The target was the Trk system potassium uptake protein TrkA, from Gammaproteobacteria.

Target sequence: MRFVFLGTNTLTLATARMLLVEGCDVVLVEKSKARIDELSEQIECGFLHGDGSLPDVLEQADPGSTDALFALLNNERDNIIAALVARSLKFRRVILLVTAPEFEHICVELGLEDTVAPNRAVARHLVNMIRGEKSLELSAIIHADAEVFSFVAAESEAGPISELSLPKSTRIICLYRAGKLVLPDETDRIQVEDEIVVIIRSERLPALKKQLESRKDNGAAESDPGS

Starting nanobody binder, numbered sequentially along the chain: QVQLQESGGGVVGPGGSLRLACAFSGRISSILLMAWFRQTPGEERDFVAAIIRRNGVTSYGDFVEGRFTITRDNAKNTVNLQMNFLKPEDTADYYCAALVELSEDDLPFYWGQGTQVTVSS

Structure prediction before any mutation:
């Protein structure tokens, strides 16, 4: 797959490096020749010198062979303009960064539906951390009626996976044991302190949370004050 | 401050053509793009076309399918929408709009009053 990025800020470089590790082709469009010279010694990808909001610059990026263009600039008006230019040039997909809710509305009005709103995603994560919840949004893959949730196994969850009591419409995806991924099968066992990752219907998540809260209350009476 | 005035709406038979015009006045230099939208009663507003002020690039909603053309007349400070091969589904109120940069964080649309286009069968 081949991707074009506008600019070379931290988010752009982080995203581009991850795609390069996956074996994708990447082109970075950058106004500053000095910045290109600096980065060409650090990252093995294509560079295009120019203003990504200009049609002749984006045409040089080869829209026909590009799977997506990323407009992740810090300036949201530039992202909107670049996305409209890219659509006019028939890029298959344009993904743009918005940080303010009013800009999301503008993008919807203009038919620019592939937006990334990192502030809202981060805010939700912070709230989940305070509540002791680890819900993940997988909206690109999993429909809104399902959620991914994780919890740490206590004595009540330890033992054969086949014997684990979970609400209906819940499936184990994986475990993390001592920070390392475990992809279990039916013969595997859950150990205390394993982080169990499940997929669950959104309507059933409250029942799982109540089940987990109930065992914490019972466990609080035991001789384990350090946890 | 940007003021917008539409004209050119009316009634036309299927397959016909209309040309809408929008005159802009006020602080035009703050305009980022000029656009046309349409709305059928009881439905959400649809994006029709836009033209970017600084580079003249045009963009169209998918339903346009090459039938409409947005152009700018710099001498008259107008933006025009040429609508060809009109269908009954194109019947709507058509609104001219400008996306205006008031500040780094404030990009409101300014709207015209709308002009009715009716494609009667």
């Amino acid at each position: 797959m081949r991707f074009v990025f506008l600019g070379t800020n931290t988010l752009t470089l982080a995203t581009a490096r991850m795609l390069l590790v996956e074996g994708c082709d990447v082109v970075l469009v950058e106004k500053s020749k000095a910045r290109i010279d600096e980065l060409s010694e650090q990252i093995e990808c294509g560079f295009l010198h120019g203003d990504g909001s200009l049609p002749d610059v984006l045409e040089q990026a080869d829209p026909g062979s590009t799977d997506a263009l990323f407009a992740l600039l810090n300036n949201e008006r530039d992202n909107i303009i670049a996305a409209l230019v890219a659509r006019s040039l028939k890029f298959r997909r344009v993904i743009l960064l918005v940080t303010a809710p009013e800009f999301e509305h503008i993008c919807v009005e203009l038919g620019l539906e592939d937006t990334v709103a990192p502030n809202r995603a981060v805010a939700r994560h912070l709230v989940n951390m305070i509540r002791g919840e680890k819900s993940l949004e997988l909206s690109a893959i999993i429909h809104a009626d399902a959620e991914v949730f994780s919890f740490v196994a206590a004595e009540s969850e330890a033992g054969p996976i086949s014997e684990l009591s979970l609400p209906k419409s819940t499936r184990i995806i994986c475990l993390y044991r001592a920070g390392k991924l475990v992809l279990p099968d039916e013969t595997d066992r859950i150990q205390v302190e394993d982080e169990i990752v499940v997929i669950i219907r959104s309507e059933r998540l409250p029942a799982l949370k109540k089940q987990l809260e109930s065992r914490k209350d019972n466990g609080a009476a035991e001789s384990d004050p350090g946890s | 401050q940007v003021q917008l005035q539409e004209s050119g709406g009316g009634v036309v038979g299927p397959g016909g053509s209309l040309r809408l015009a929008c005159a802009f006045s006020g602080r035009i230099s703050s305009i980022l793009l000029m656009a046309w939208f349409r709305q059928t009663p009881g439905e959400e507003r649809d994006f029709v076309a836009a033209i970017i002020r600084r580079n003249g690039v045009t963009s169209y909603g998918d339903f346009v399918e090459g039938r409409f053309t947005i152009t700018r007349d710099n001498a008259k400070n107008t933006v025009n929408l040429q609508m060809n091969f009109l269908k009954p589904e194109d019947t709507a109120d058509y609104y001219c709009a400008a996306l205006v940069e008031l500040s780094e964080d404030d990009l409101p649309f300014y709207w015209g009053q709308g002009t009715q286009v009716t494609v009667s069968s």

Every structure and binding effect here was predicted by computation, and none was measured.

## Round 1: S103Y

We began with S103Y, in the binder's CDR3, which was predicted to bind more weakly than the starting design, our template. Neither the small serine nor the large aromatic ring gave a reliable placement on the target, so there were no contacts to explain the drop.

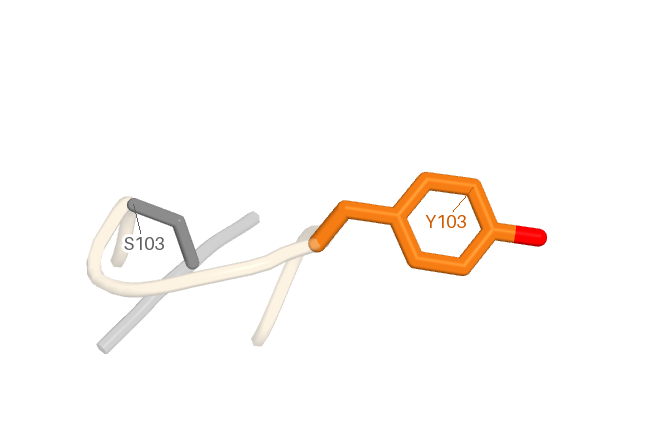
Binder edit S103Y, with the old binder laid onto the new pose and no target residue near enough to draw; close-ups show old side chains in gray, new ones in orange and target residues in blue. Throughout, dashed lines are the polar contacts of just the one model drawn; the description keeps to bonds found in a majority of the models.

## Round 2: E104Y

One position along the binder, E104Y also scored below the template. It traded a negative charge for an aromatic ring, but the complex was uncertain both before and after.

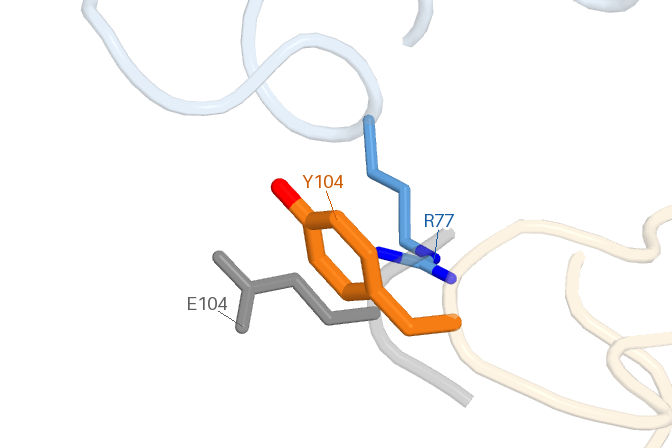
Binder edit E104Y, shown with target R77.

## Round 3: L33V/L99E

The pair L33V/L99E made a poorer predicted binder. It shortened a hydrophobic side chain in CDR1 and put a charge in place of another in CDR3. With the binding mode still unresolved, we could not pin the loss on either edit.

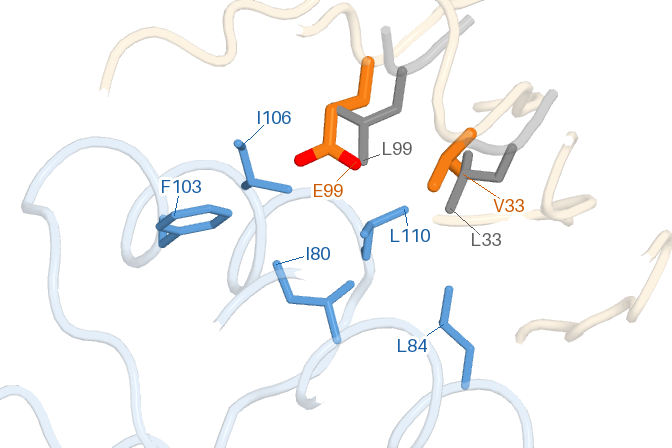
Binder edits L33V/L99E, with target I80, L84, F103, I106 and L110.

## Round 4: L107Y

Back in CDR3, L107Y was predicted to be damaging. Tyrosine offered the binder a broader surface than leucine, along with a hydroxyl, yet no dependable arrangement with the target emerged.

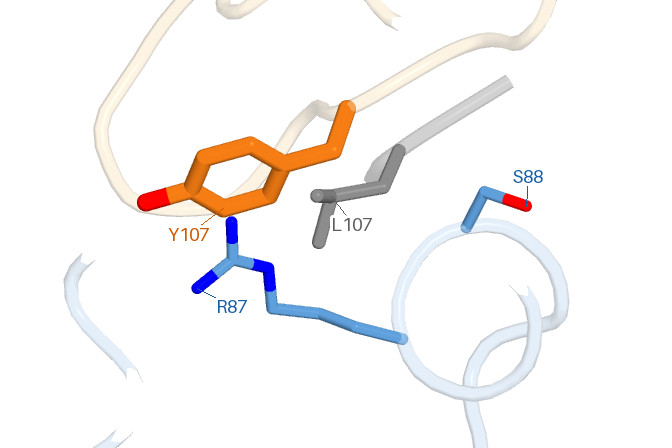
Binder edit L107Y, with target R87 and S88 and the old binder laid onto the new pose.

## Round 5: L33Y

L33Y, in the binder's CDR1, scored below the template too. Again the placement was too doubtful for us to read contacts from it, and the starting design remained the template.

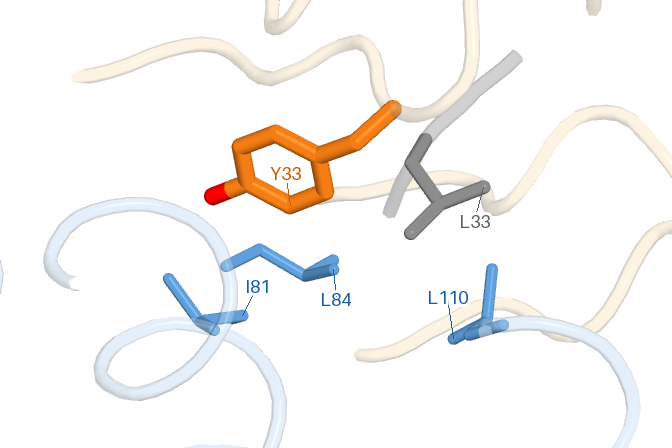
Binder edit L33Y, shown with target I81, L84 and L110.

## Round 6: N55H

With N55H, in CDR2, the nanobody was predicted to bind far more tightly. Where the asparagine version had no trustworthy position, the new one settled onto the target. Binder H55 hydrogen-bonded to the backbone of target S53 and lay against target P55. Histidine combines a flat ring with polar nitrogens, which probably suited a spot offering a proline beside an available backbone group. This design became the template.

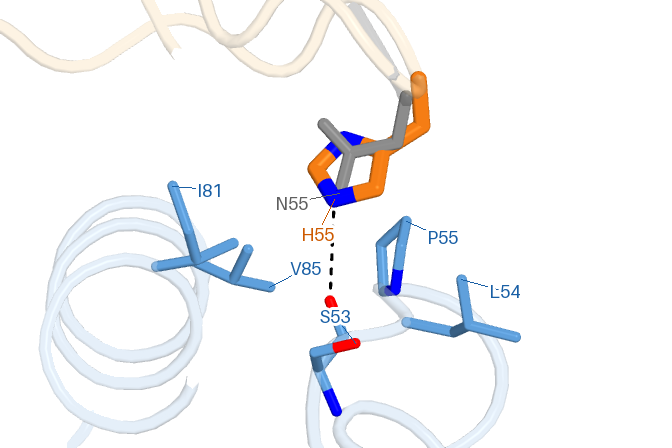
Binder edit N55H, with target S53, L54, P55, I81 and V85.

## Round 7: L32A/L99M

L32A/L99M gave a much poorer predicted binder. In the template, binder L32 in CDR1 had rested against target R77, and binder L99 in CDR3 against target I106. With a short alanine and a flexible methionine in their places, the whole complex became uncertain again. One or both leucines may have been steadying it, but we could not tell which.

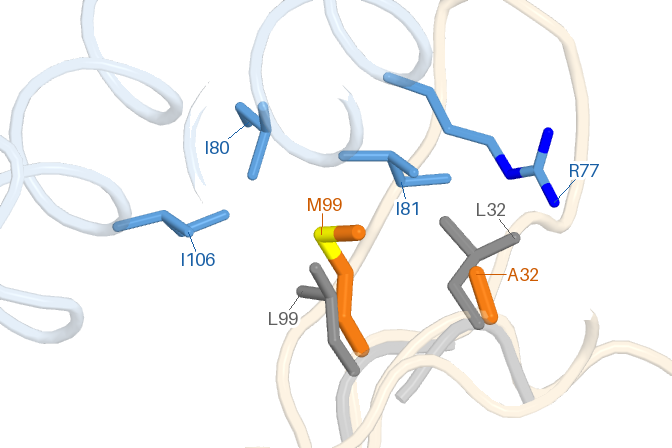
Binder edits L32A/L99M, with target R77, I80, I81 and I106.

## Round 8: L99I

L99I was predicted to weaken binding. Binder L99 had sat firmly against target I106, whereas isoleucine only grazed target I106 and L110. The two side chains are the same size, but isoleucine branches closer to the backbone. That suggested shape mattered here as well as hydrophobicity, and we kept leucine.

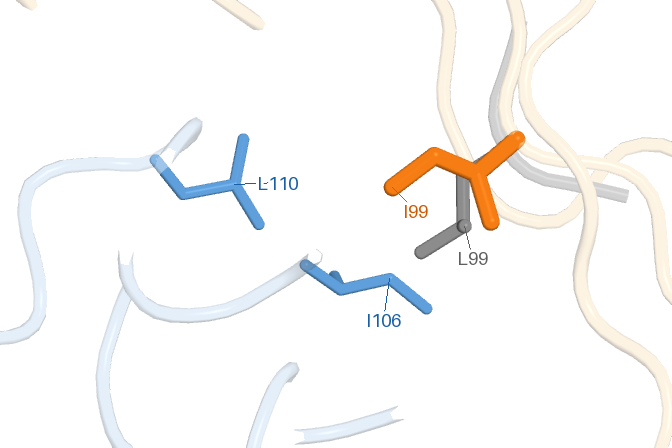
Binder edit L99I, shown with target I106 and L110.

## Round 9: V57N

In CDR2, V57N scored below the template. Binder V57 had touched both P55 and V85 of the target. Asparagine kept the proline contact and made a hydrogen bond to target S88, but it lost V85, and the backbone of binder T58 lost its own bond to S88. In effect we had exchanged one hydrogen bond for another and given up a nonpolar contact, a plausible reason for the decline.

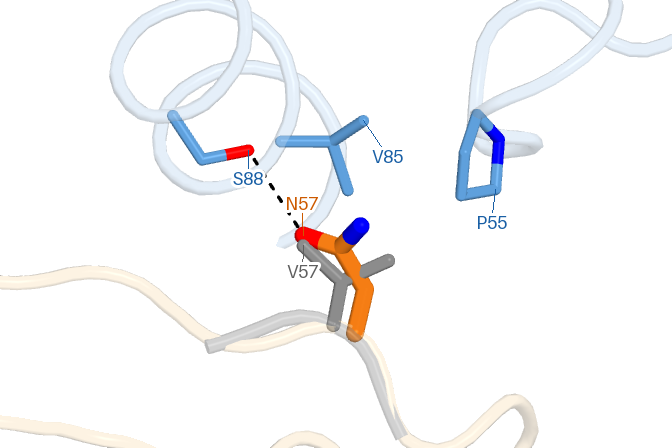
Binder edit V57N, with target P55, V85 and S88.

## Round 10: L32I/D106S

The combination L32I/D106S was predicted to be advantageous. In CDR1, binder I32 retained the leucine's contact with target R77 and also reached target I81. In CDR3, binder S106 only brushed target F103, as the aspartate had, while binder L107 lost touch with target R77. The added hydrophobic contact was a tempting explanation, but removing the negative charge could also have helped, and neither edit was tried alone. Both went into the template.

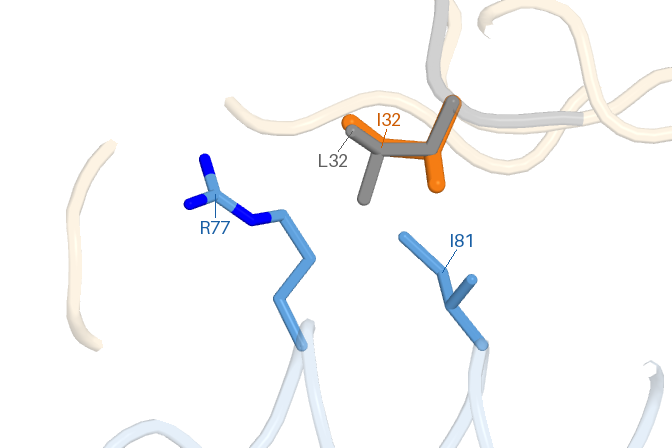
Binder edit L32I, shown with target R77 and I81.

## Round 11: S59T

Adding a methyl group in CDR2, through S59T, produced a better predicted binder. Like serine, binder T59 lay against target L84 and hydrogen-bonded to target R87. Elsewhere, the binder's framework residue F47 lost contact with target R87, so the contacts did not account for the gain. Perhaps the methyl made a snugger fit while the hydroxyl kept its role. We carried T59 forward.

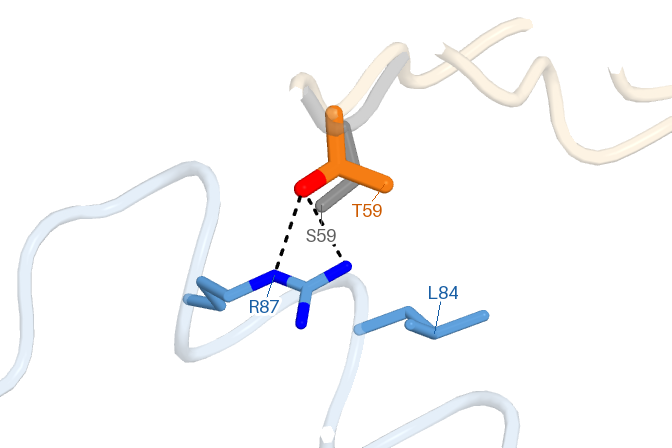
Binder edit S59T, shown with target L84 and R87.

## Round 12: L33I/L107R

L33I/L107R was predicted to bind far more weakly. In CDR1, binder residue 33 switched from target L110 to L84. In CDR3, binder L107 had covered target F103 and I106, but arginine found no stable partner.

The effects spread. Binder V100 gained a backbone hydrogen bond to target R77, and binder P108 met target E102 and F103. Meanwhile, binder I32, I52 and E101 lost their packing against target I81, L84 and R77, respectively. A charged side chain seemed ill suited to the patch that leucine had covered, though either edit could have driven the rearrangement.

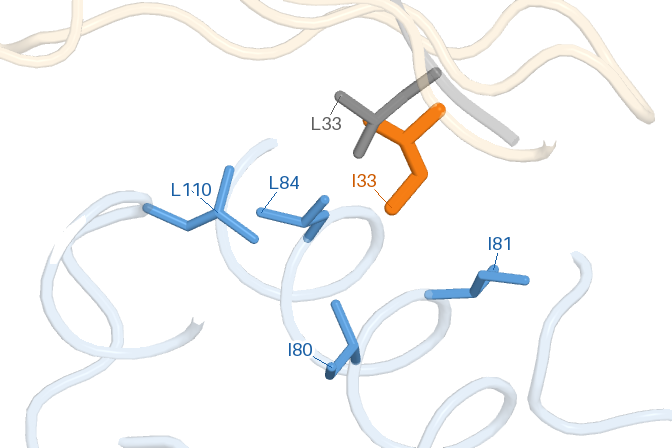
Binder edit L33I, with target I80, I81, L84 and L110.

## Round 13: I52V/L107Y

I52V/L107Y scored far below the template. In CDR2, binder I52 had nestled against target I81 and L84, and the shorter valine hardly reached them. Binder Y107 kept target F103 but exchanged target I106 for R77, and binder L33 came away from target L110. Hydrophobic contact had thinned in several places, which probably mattered. L107Y had also been unfavorable alone in round 4, but on a template too uncertain to help us divide the blame.

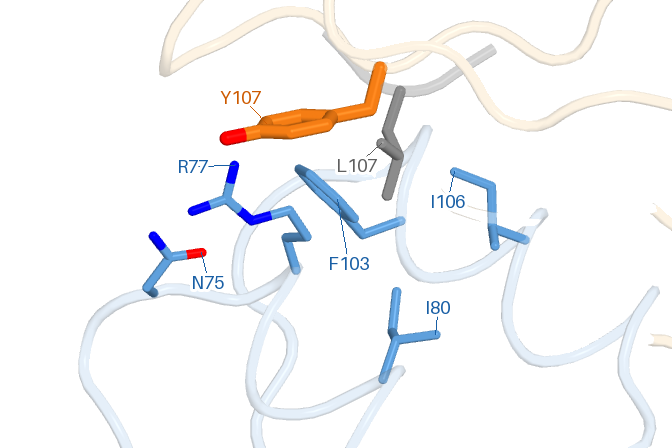
Binder edit L107Y, with target N75, R77, I80, F103 and I106.

## Round 14: I52M

On its own, I52M was predicted to be severely damaging. Methionine touched target L84 and V85, leaving the I81 contact that isoleucine had made. Binder R54 and H55 both lost their hydrogen bonds to target S53, and binder L33 lost target L110. Together with the valine variant, this suggested that isoleucine's particular length and branching helped seat CDR2.

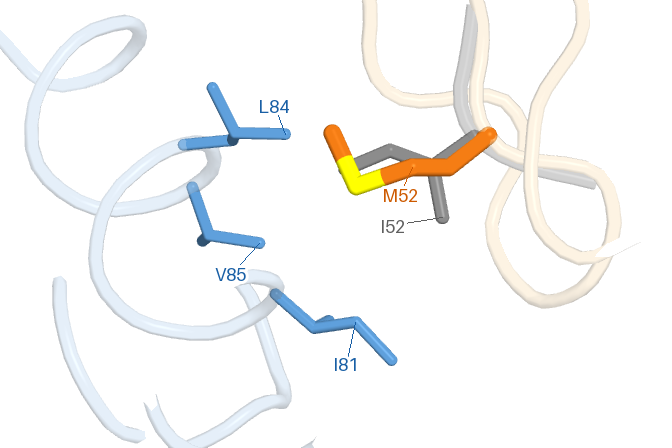
Binder edit I52M, shown with target I81, L84 and V85.

## Round 15: H55Y/T59Y

Two tyrosines in CDR2, H55Y/T59Y, made a far poorer predicted binder. Binder Y55 kept the histidine's contacts with target L54 and P55 and added target I81. It still hydrogen-bonded to target S53, though the bond to that residue's backbone was gone. Binder Y59 touched target L84 and R87 without the threonine's hydrogen bond. Binder R54 also lost its salt bridge to target D51 and its bond to target S53. The larger rings may have disturbed the loop's polar contacts, but their separate effects were unknown.

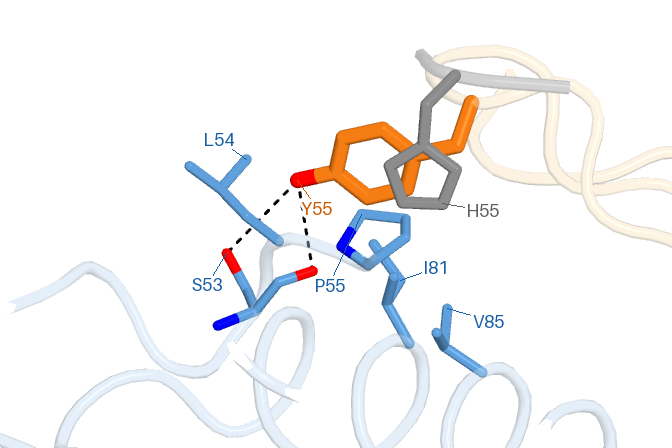
Binder edit H55Y, with target S53, L54, P55, I81 and V85.

## Round 16: R54S

R54S, in CDR2, was predicted to be tolerated, scoring about level with the template. Binder R54 had formed a salt bridge with target D51 and a hydrogen bond with target S53. Serine made no lasting contact, and binder I52 lost target L84 as well.

The contacts did not explain so little change, although polar pairs exposed to water often contribute little overall. It suggested that losing the arginine's bonds had not, by itself, caused the large drops in rounds 14 and 15. The template kept R54.

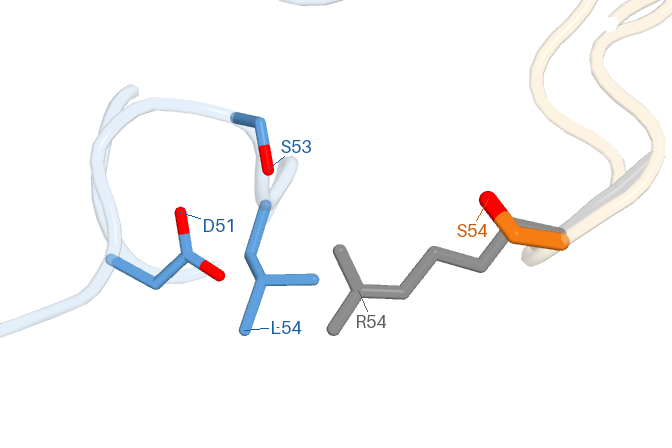
Binder edit R54S, shown with target D51, S53 and L54.

## Round 17: D105I

D105I, in CDR3, left predicted binding essentially unchanged. At binder position 105, aspartate and isoleucine alike only skimmed target E102 and F103, while binder L107 shifted a contact from target I106 to R77. The position seemed too peripheral for added hydrophobicity to pay, and the template stayed as it was.

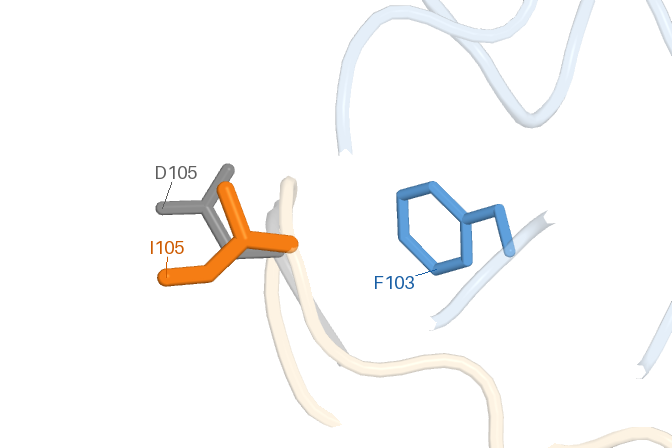
Binder edit D105I, shown with target F103.

## The overall best design

The best design was the template from round 11, carrying L32I/N55H/S59T/D106S. It was predicted to bind far more tightly than the starting nanobody, with moderate confidence in the modelled interface.

Final sequence: QVQLQESGGGVVGPGGSLRLACAFSGRISSIILMAWFRQTPGEERDFVAAIIRRHGVTTYGDFVEGRFTITRDNAKNTVNLQMNFLKPEDTADYYCAALVELSEDSLPFYWGQGTQVTVSS

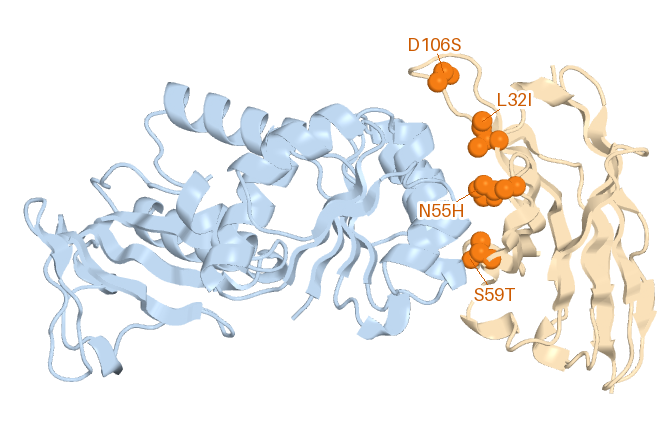
The whole final complex, with the target in pale blue, the binder in pale orange and side chains that differ from the start as orange spheres.

## What this target wanted

The predictions favored closely fitted hydrophobic side chains against the target's helices. Binder I32, I52 and V57 covered target I81, L84 and V85, with I32 also against target R77. Binder L33, L99 and L107 covered target F103, I106 and L110. Binder F37, F47 and F109 extended that surface around target I106, E109 and L110, though they were never edited.

Among polar residues, the predictions favored histidine at binder position 55, lying against target L54 and P55 and bonding to the backbone of target S53. At binder position 59 they favored threonine, small enough to sit by target L84 while bonding to target R87. The backbone of binder T58 bonded to target S88, and binder E101 formed a salt bridge with target R77, but neither was tested directly. Binder positions 54 and 105 each accepted a very different side chain, and S106 was supported only in combination with I32.

The clearest things to avoid, on these predictions, were methionine at binder position 52, isoleucine at 99 and asparagine at 57. Every design that replaced binder L33 or L107 also fared worse, as did every one that introduced a tyrosine, although those results came from paired edits or uncertain complexes. Overall, the predictions favored compact side chains of the right shape over added bulk.